The target was the nucleoside diphosphate kinase regulator from Betaproteobacteria.

Target sequence: MRSDYIIMGDADFIRLMALNPEPQLRAELEGAVVMATSAVPAGVVTLNSRVRYIDDATGVSREIVIVYPTEADAAAGKVSVLAPVGSALIGLSVGEQIDWTFPDGRRIRLRVEDVLTDA

Starting minibinder sequence: SKYKRPLPRESLIRVTKMVLEELINKEFSKAQIKRQIDIVEVDRDYVKGKDKDLERISNEIHDLLKKAYDNGEPLDIKRLKKLLKEAEGL

Modelled complex:
Amino acid sequence: MRSDYIIMGDADFIRLMALNPEPQLRAELEGAVVMATSAVPAGVVTLNSRVRYIDDATGVSREIVIVYPTEADAAAGKVSVLAPVGSALIGLSVGEQIDWTFPDGRRIRLRVEDVLTDA
Amino acid sequence: SKYKRPLPRESLIRVTKMVLEELINKEFSKAQIKRQIDIVEVDRDYVKGKDKDLERISNEIHDLLKKAYDNGEPLDIKRLKKLLKEAEGL
Repeated sequence: MRSDYIIMGDADFIRLMALNPEPQLRAELEGAVVMATSAVPAGVVTLNSRVRYIDDATGVSREIVIVYPTEADAAAGKVSVLAPVGSALIGLSVGEQIDWTFPDGRRIRLRVEDVLTDA
Repeated sequence: SKYKRPLPRESLIRVTKMVLEELINKEFSKAQIKRQIDIVEVDRDYVKGKDKDLERISNEIHDLLKKAYDNGEPLDIKRLKKLLKEAEGL
């Protein structure tokens, strides 16, 4: 279960909106609760967050770092925020889940298990 | 985009000040300066045509980053501190 909206820091919001996100991510951003970056709670998935999530259909747990598109690096586990998994997870809080529909009609359900903040 | 939501001016000022504070307080490699240029271009485009004070400040930040990047010179911290003071006065 998740809130009706995602949570986002103001800097991330500005930068993500400028990336011309696909309609589903744009809709999430348009409905986001936007606040000062320093006010974003620790358990919210943000850019540069290390996130552990589970695919509810398979029970598979994965850990990634969600990054700006130019910083994506599959070998290092850095997933672009514009990629499907990154888009689905950004702005969710620990314990929340989301159904995400890909452009080809495929759907996944992801649940945030943990957000690990590097100091 | 027809789905944009304007952030309040307070947020735009805060984002600009965050960029300035980061540039003043951290050391950057050439590759990191390049990333800062990309970030500032995005932030500037967001305020373009919406806030002339923030657009001007963002243009000056961009010019300073480009000069440092193109010439291999250190960032002009004195000028960045002046811009931060200007942003604080908004």

All structures and binding outcomes were predicted from computer-generated complexes, and none was measured.

In the first step, the L7S variant's affinity for the target was estimated to be lower than that of the starting design. Binder residue L7, in a loop near the N-terminus, had rested against a hydrophobic patch formed by target F13, I14 and V34. The serine variant could not be placed reliably on the target, probably because a small polar side chain cannot cover that patch. The starting design remained the current lead.

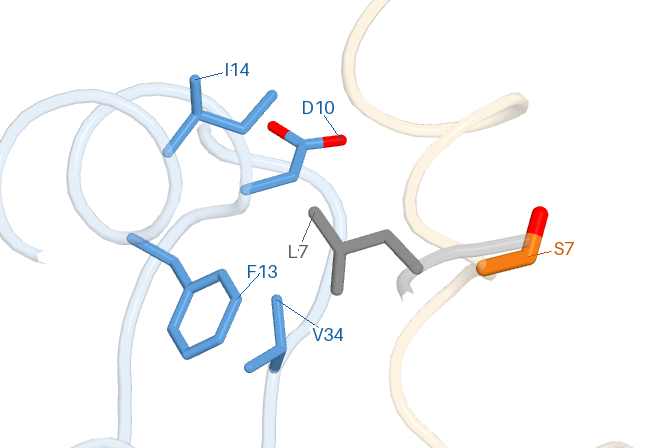
L7S laid onto the earlier design's pose, with the old side chain in gray, the new one in orange and target D10, F13, I14 and V34 in blue. Dashes in these pictures mark polar contacts in a single prediction; the text goes by what most predictions agree on, which may be fewer bonds.

With K4Y and R14N introduced together, the binder was predicted to be an essentially unchanged partner. In the loop, K4 had grazed target E30, whereas Y4 grazed target M17. On helix 1, R14 had formed a salt bridge with target D10 and lain against target A36, but N14 made no lasting contact. The salt bridge therefore appeared dispensable, unless the tyrosine offset its loss. Neither substitution was kept.

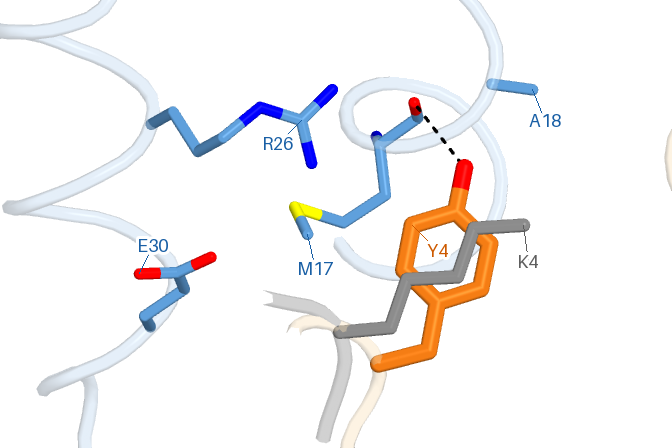
K4Y, shown with target M17, A18, R26 and E30.

The computed effect of R14I with V15F, both on helix 1, was reduced target engagement. The pair removed the arginine that reached target D10 and A36, and enlarged a valine seated against target D10, A11 and I14. No dependable binding geometry emerged. Crowding by the phenyl ring was plausible, but this step could not separate it from the change at position 14, and both were set aside.

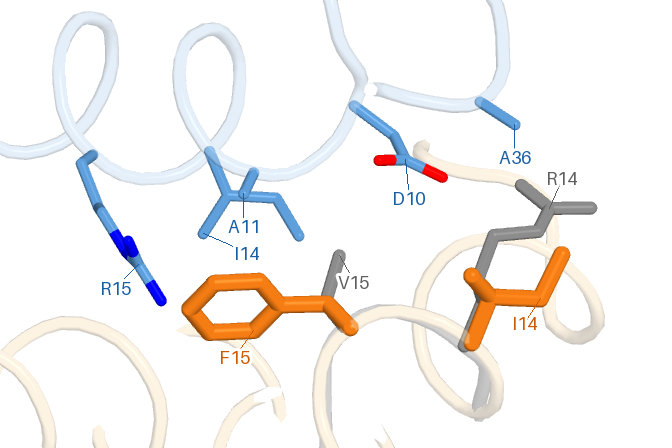
V15F and R14I laid onto the earlier design's pose, with target D10, A11, I14, R15 and A36.

S1W and Y3N together were predicted to make the design a looser binder than the current lead. These loop positions had contributed little: S1 had no persistent contact, and Y3 only brushed target E30. The variant's placement was uncertain, and such sparse contacts did not explain the decline. The pair was not retained.

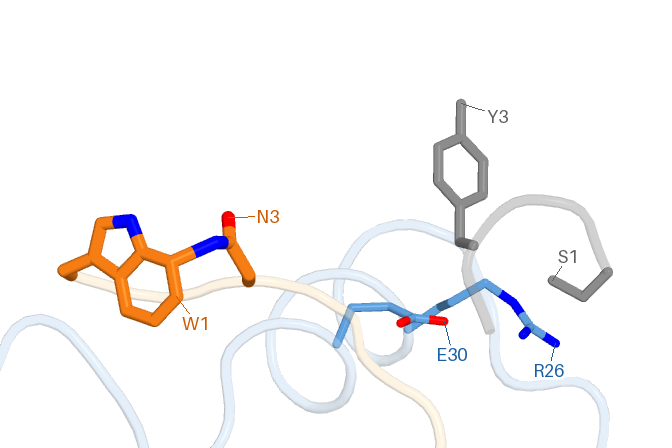
Y3N and S1W laid onto the earlier design's pose, with target R26 and E30.

The K4N variant was expected to bind about as well as the current lead. Asparagine, like the lysine before it, made only glancing contact with target E30. The positive charge at this loop position thus seemed to add little, and the lead kept K4.

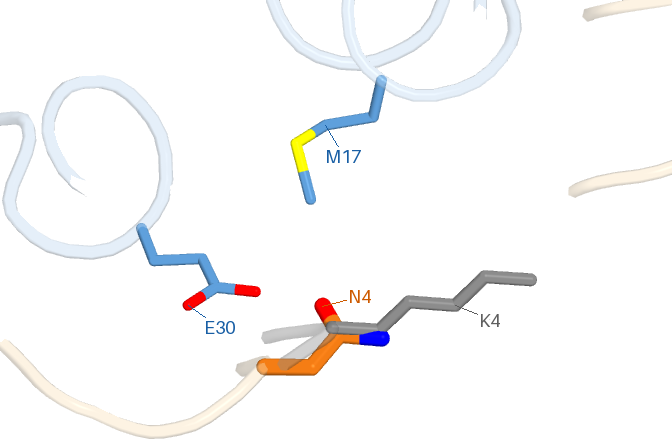
K4N, shown with target M17 and E30.

For D43Q, on helix 2, the estimated affinity was close to that of the current lead. Binder D43 had formed a salt bridge with target R15, while the neutral glutamine found no stable partner. Salt bridges near solvent often yield little net energy because both charges must shed water, which may have applied here. The substitution was not adopted.

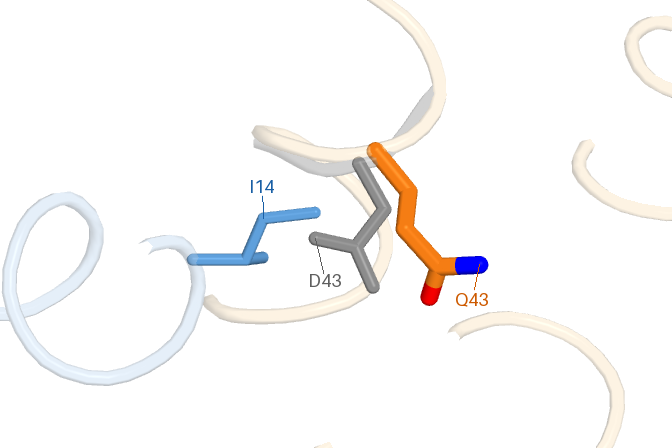
D43Q beside target I14, with the old binder laid onto the new pose.

With R14V alone, the binder became a looser partner in the prediction. The arginine that had engaged target D10 and A36 was gone, and no reliable complex was obtained. Since the variant carrying R14N had lost those contacts without evident cost, valine itself was the likelier cause, being hydrophobic and, with its branched β-carbon, a modest helix former. The lead kept R14.

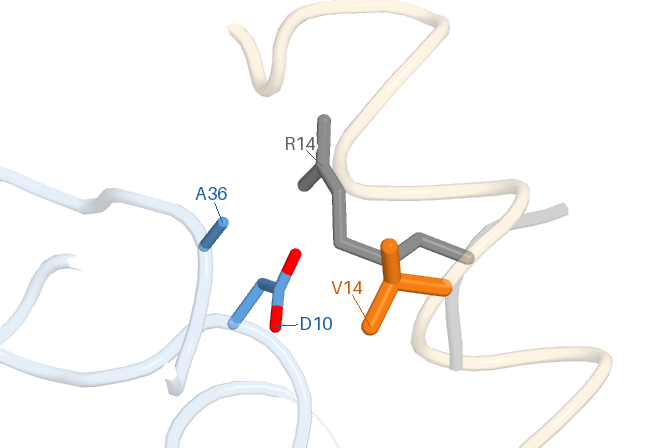
R14V, shown with target D10 and A36.

The modelled effect of R5V with D43E was improved target engagement. In the loop, R5 had hydrogen-bonded to the backbone of target A32, whereas V5 nestled against target F13, E30 and V34. On helix 2, position 43 exchanged its salt bridge to target R15 for packing against target I14. Elsewhere, binder Y3 settled onto target M17, while binder V15 and Y46 lost their packing on target D10 and I14, respectively. Fuller coverage of the hydrophobic surface around binder L7 was a reasonable explanation, although neither substitution was tested alone. Both were carried forward in the new lead.

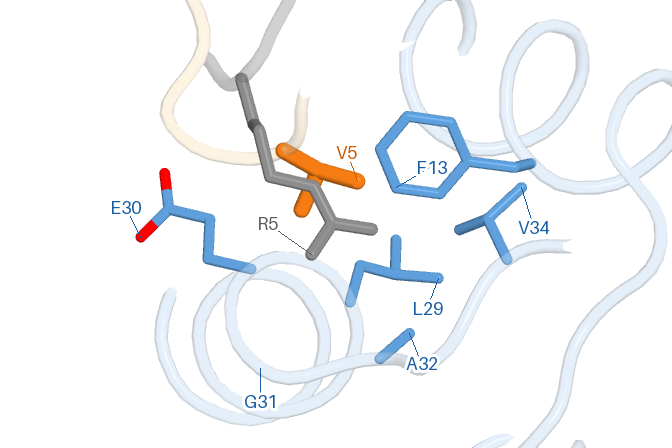
R5V, shown with target F13, L29, E30, G31, A32 and V34.

R14K and Y46W together were predicted to make the design a far looser binder than the current lead. R14 had contacted target D10 and A36, and Y46, on helix 2, had only skimmed target F13. The variant had no well-defined position on the target. Although both substitutions preserved chemical class, lysine lacks arginine's hydrogen-bonding geometry and tryptophan needs more room than tyrosine. Either could have been responsible, and neither was kept.

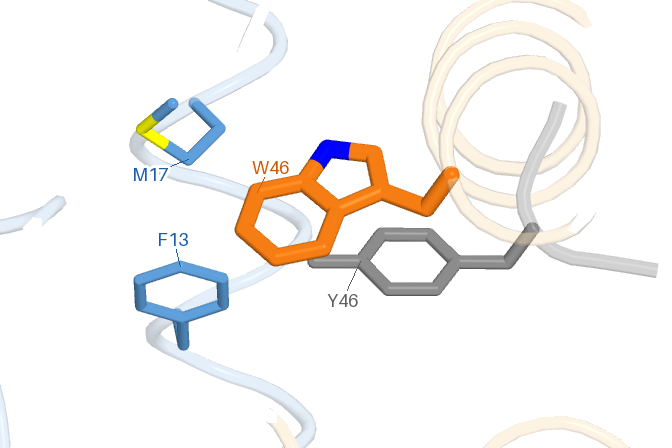
Y46W, shown with target F13 and M17.

The K4G variant was expected to bind much more weakly than the current lead. It could not be positioned with confidence, yet K4 had made only marginal contact with target E30, too little to explain the loss. Asparagine and tyrosine had been tolerated here in the starting design, which pointed to the backbone: glycine may have loosened the loop that presented binder Y3, V5 and L7. The substitution was discarded.

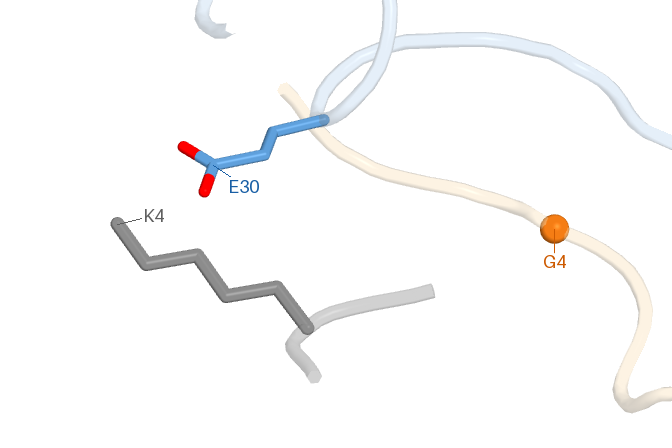
K4G laid onto the earlier design's pose, with target E30.

For K4N combined with I39M, the estimated affinity was lower than that of the current lead. K4 had lightly touched target E30, and I39, on helix 2, had leaned on target R15; the variant gave no trustworthy arrangement for comparison. Because K4N had been neutral earlier, replacing the compact isoleucine with a longer, flexible methionine was the more likely cause. That earlier test used a different lead, however, so the attribution remained tentative. The pair was dropped.

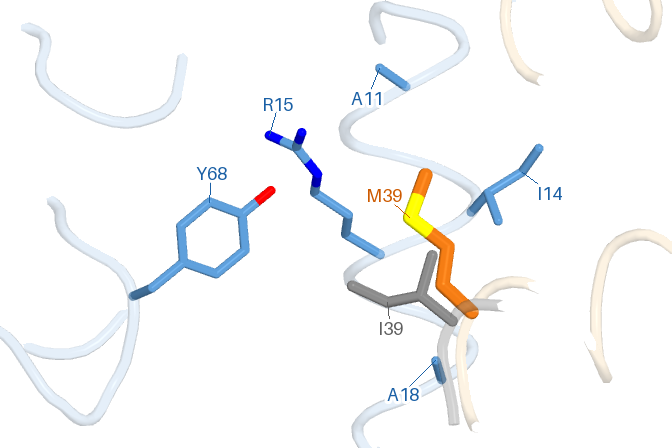
I39M, shown with target A11, I14, R15, A18 and Y68.

With S11A, on helix 1, the binder was predicted to be a much looser partner. In the current lead, S11 both packed against target D10 and hydrogen-bonded to it, whereas the alanine variant had no convincing bound arrangement. Alanine suits helices and differs from serine only by the missing hydroxyl, so the result suggested that this hydrogen bond was important. S11 was retained.

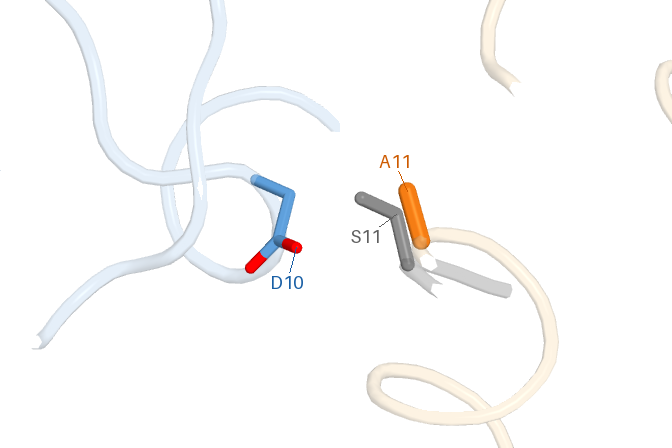
S11A, shown with target D10.

The computed effect of R35S, on helix 2, was greatly improved target engagement. R35 had formed a salt bridge with target E71 in the starting design, but in the current lead it lay against target Y68. Serine only just reached that tyrosine, so no added contact accounted for the gain. The bulk or positive charge of arginine may have been a burden at this site. The R35S variant became the current lead.

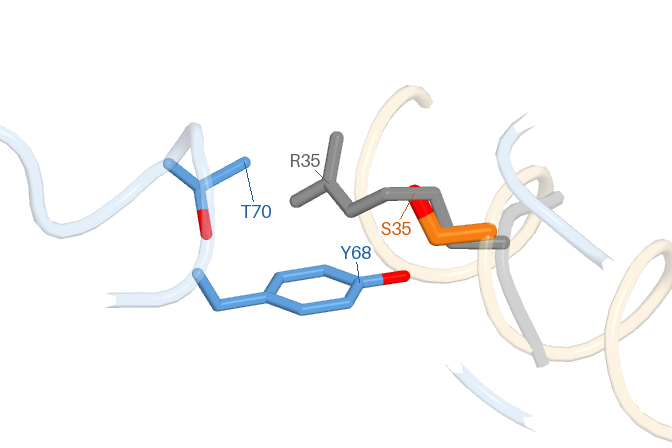
R35S, shown with target Y68 and T70.

Y3M and L7A together were predicted to make the design a far looser binder. Y3 had rested on target M17, and L7 on target F13, I14 and V34. With both loop residues replaced, no reliable placement was found. Shortening the leucine probably left the hydrophobic patch poorly covered, in keeping with L7S, although loss of the aromatic ring at position 3 may also have mattered. Neither substitution was carried forward.

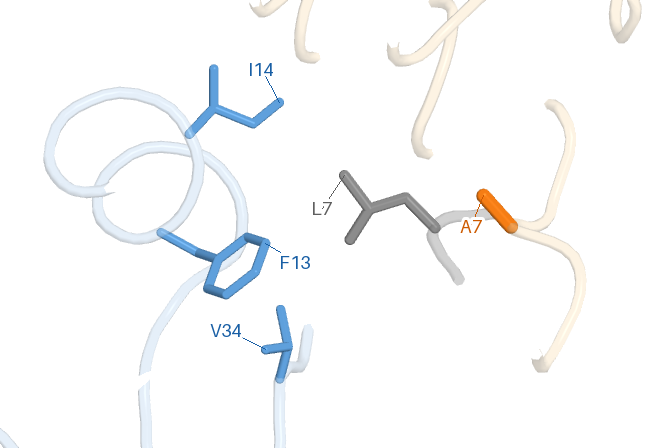
L7A laid onto the earlier design's pose, with target F13, I14 and V34.

The S35D variant was expected to bind the target better than the current lead. Where serine had merely brushed target Y68, aspartate packed against it and hydrogen-bonded to target T70. Binder V15 also regained its contact with target D10. The carboxylate, a good hydrogen-bond acceptor, apparently supplied useful reach without restoring arginine's length or positive charge. S35D was incorporated into the lead.

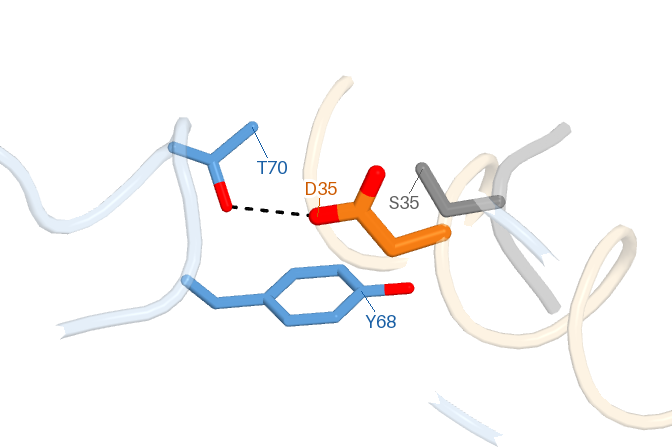
S35D, shown with target Y68 and T70.

For V15L, on helix 1, the estimated affinity was far below that of the current lead. Valine had fitted against target D10, A11 and I14. Leucine kept the latter two but lost D10, while binder Y46 came to rest on target I14. The size of the loss suggested a close fit between the helices that a larger side chain disturbed, consistent with the earlier variant containing V15F. The lead kept V15.

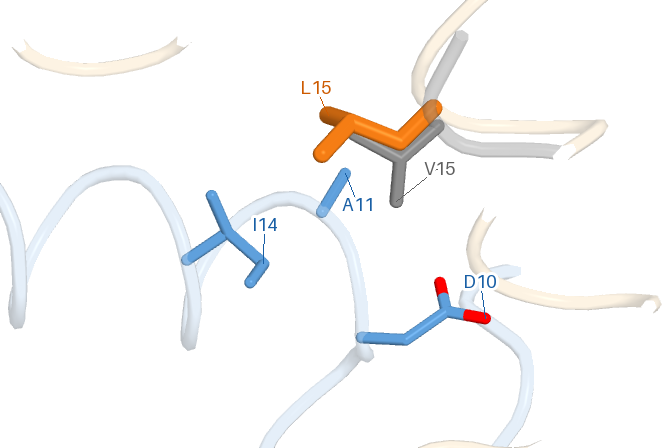
V15L, shown with target D10, A11 and I14.

With R14D, the binder was predicted to be about as tight a partner as before. Aspartate gave up the salt bridge to target D10 and the packing on target A36 and formed no lasting contact of its own, while binder M18 gained contact with target T37. Tolerance of a charge reversal strengthened the inference that this salt bridge contributed little. The substitution was not adopted.

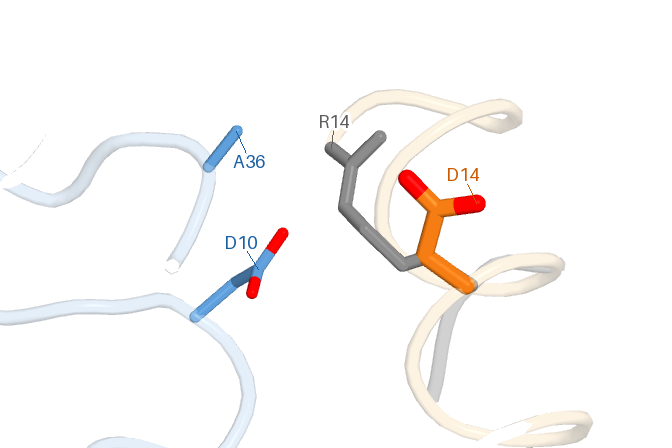
R14D, shown with target D10 and A36.

The modelled effect of E22G, on helix 1, was reduced target engagement. E22 had formed a salt bridge with target R15, which glycine could not replace, and binder V15 also lost its packing on target D10. The cost could have come from the missing charge pair, from glycine's tendency to destabilize helices, or from both. E22 was retained.

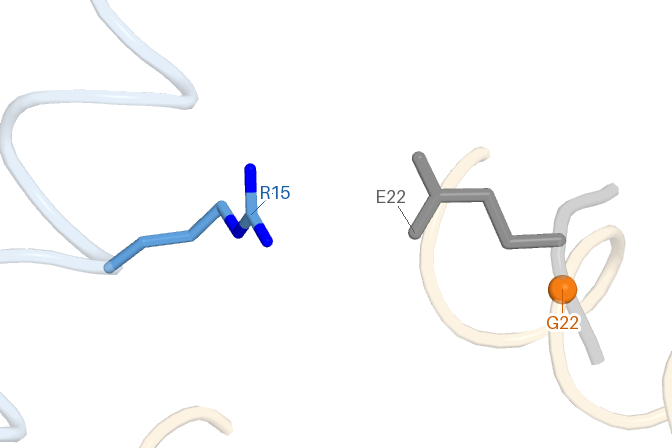
E22G, shown with target R15.

R14L was predicted to make the design a looser binder than the current lead. Leucine maintained neither of arginine's contacts with target D10 and A36, and binder L7 lost its packing on target F13. Leucine forms helices readily, so hydrophobicity offered a better common explanation than helix preference: variants with valine, isoleucine or leucine here had declined, whereas those with asparagine or aspartate had held level. The substitution was not kept.

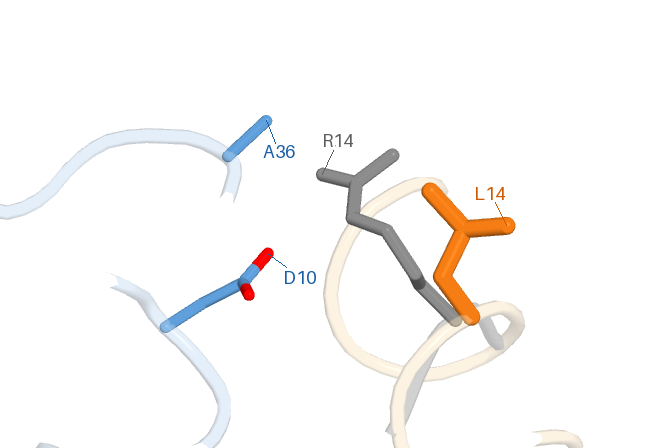
R14L, shown with target D10 and A36.

The best design overall carried R5V, D43E and R35D, the last reached by way of serine, and was predicted to bind far better than the starting design, with a confidently modelled interface.

Final sequence: SKYKVPLPRESLIRVTKMVLEELINKEFSKAQIKDQIDIVEVERDYVKGKDKDLERISNEIHDLLKKAYDNGEPLDIKRLKKLLKEAEGL

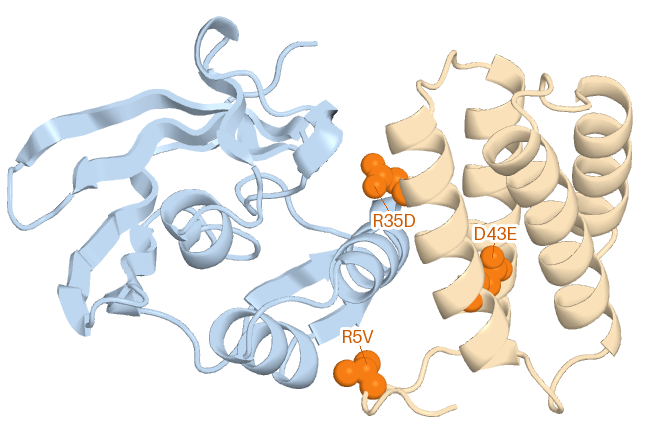
The whole final complex, with the target in pale blue, the binder in pale orange and the side chains that differ from the start as orange spheres.

Taken together, the predictions favored a binder that covered the target's hydrophobic surface at F13, I14 and M17. The binder's N-terminal loop did so with aliphatic side chains at positions 5 and 7 and a tyrosine at position 3. On helix 1, they favored a serine at position 11 to hydrogen-bond with target D10, a compact valine at position 15 against target D10, A11 and I14, and a glutamate at position 22 facing target R15. On helix 2, a short polar residue was preferred at position 35, with aspartate the best of those tried against target Y68 and T70, while binder I39 and V42 between them covered target I14, R15 and A18.

The salt bridges from binder positions 14 and 43 appeared replaceable. The predictions argued against small residues at binder position 7, loss of the hydroxyl at 11, hydrophobic residues at 14, larger side chains at 15, arginine at 35, and glycine at 4 or 22.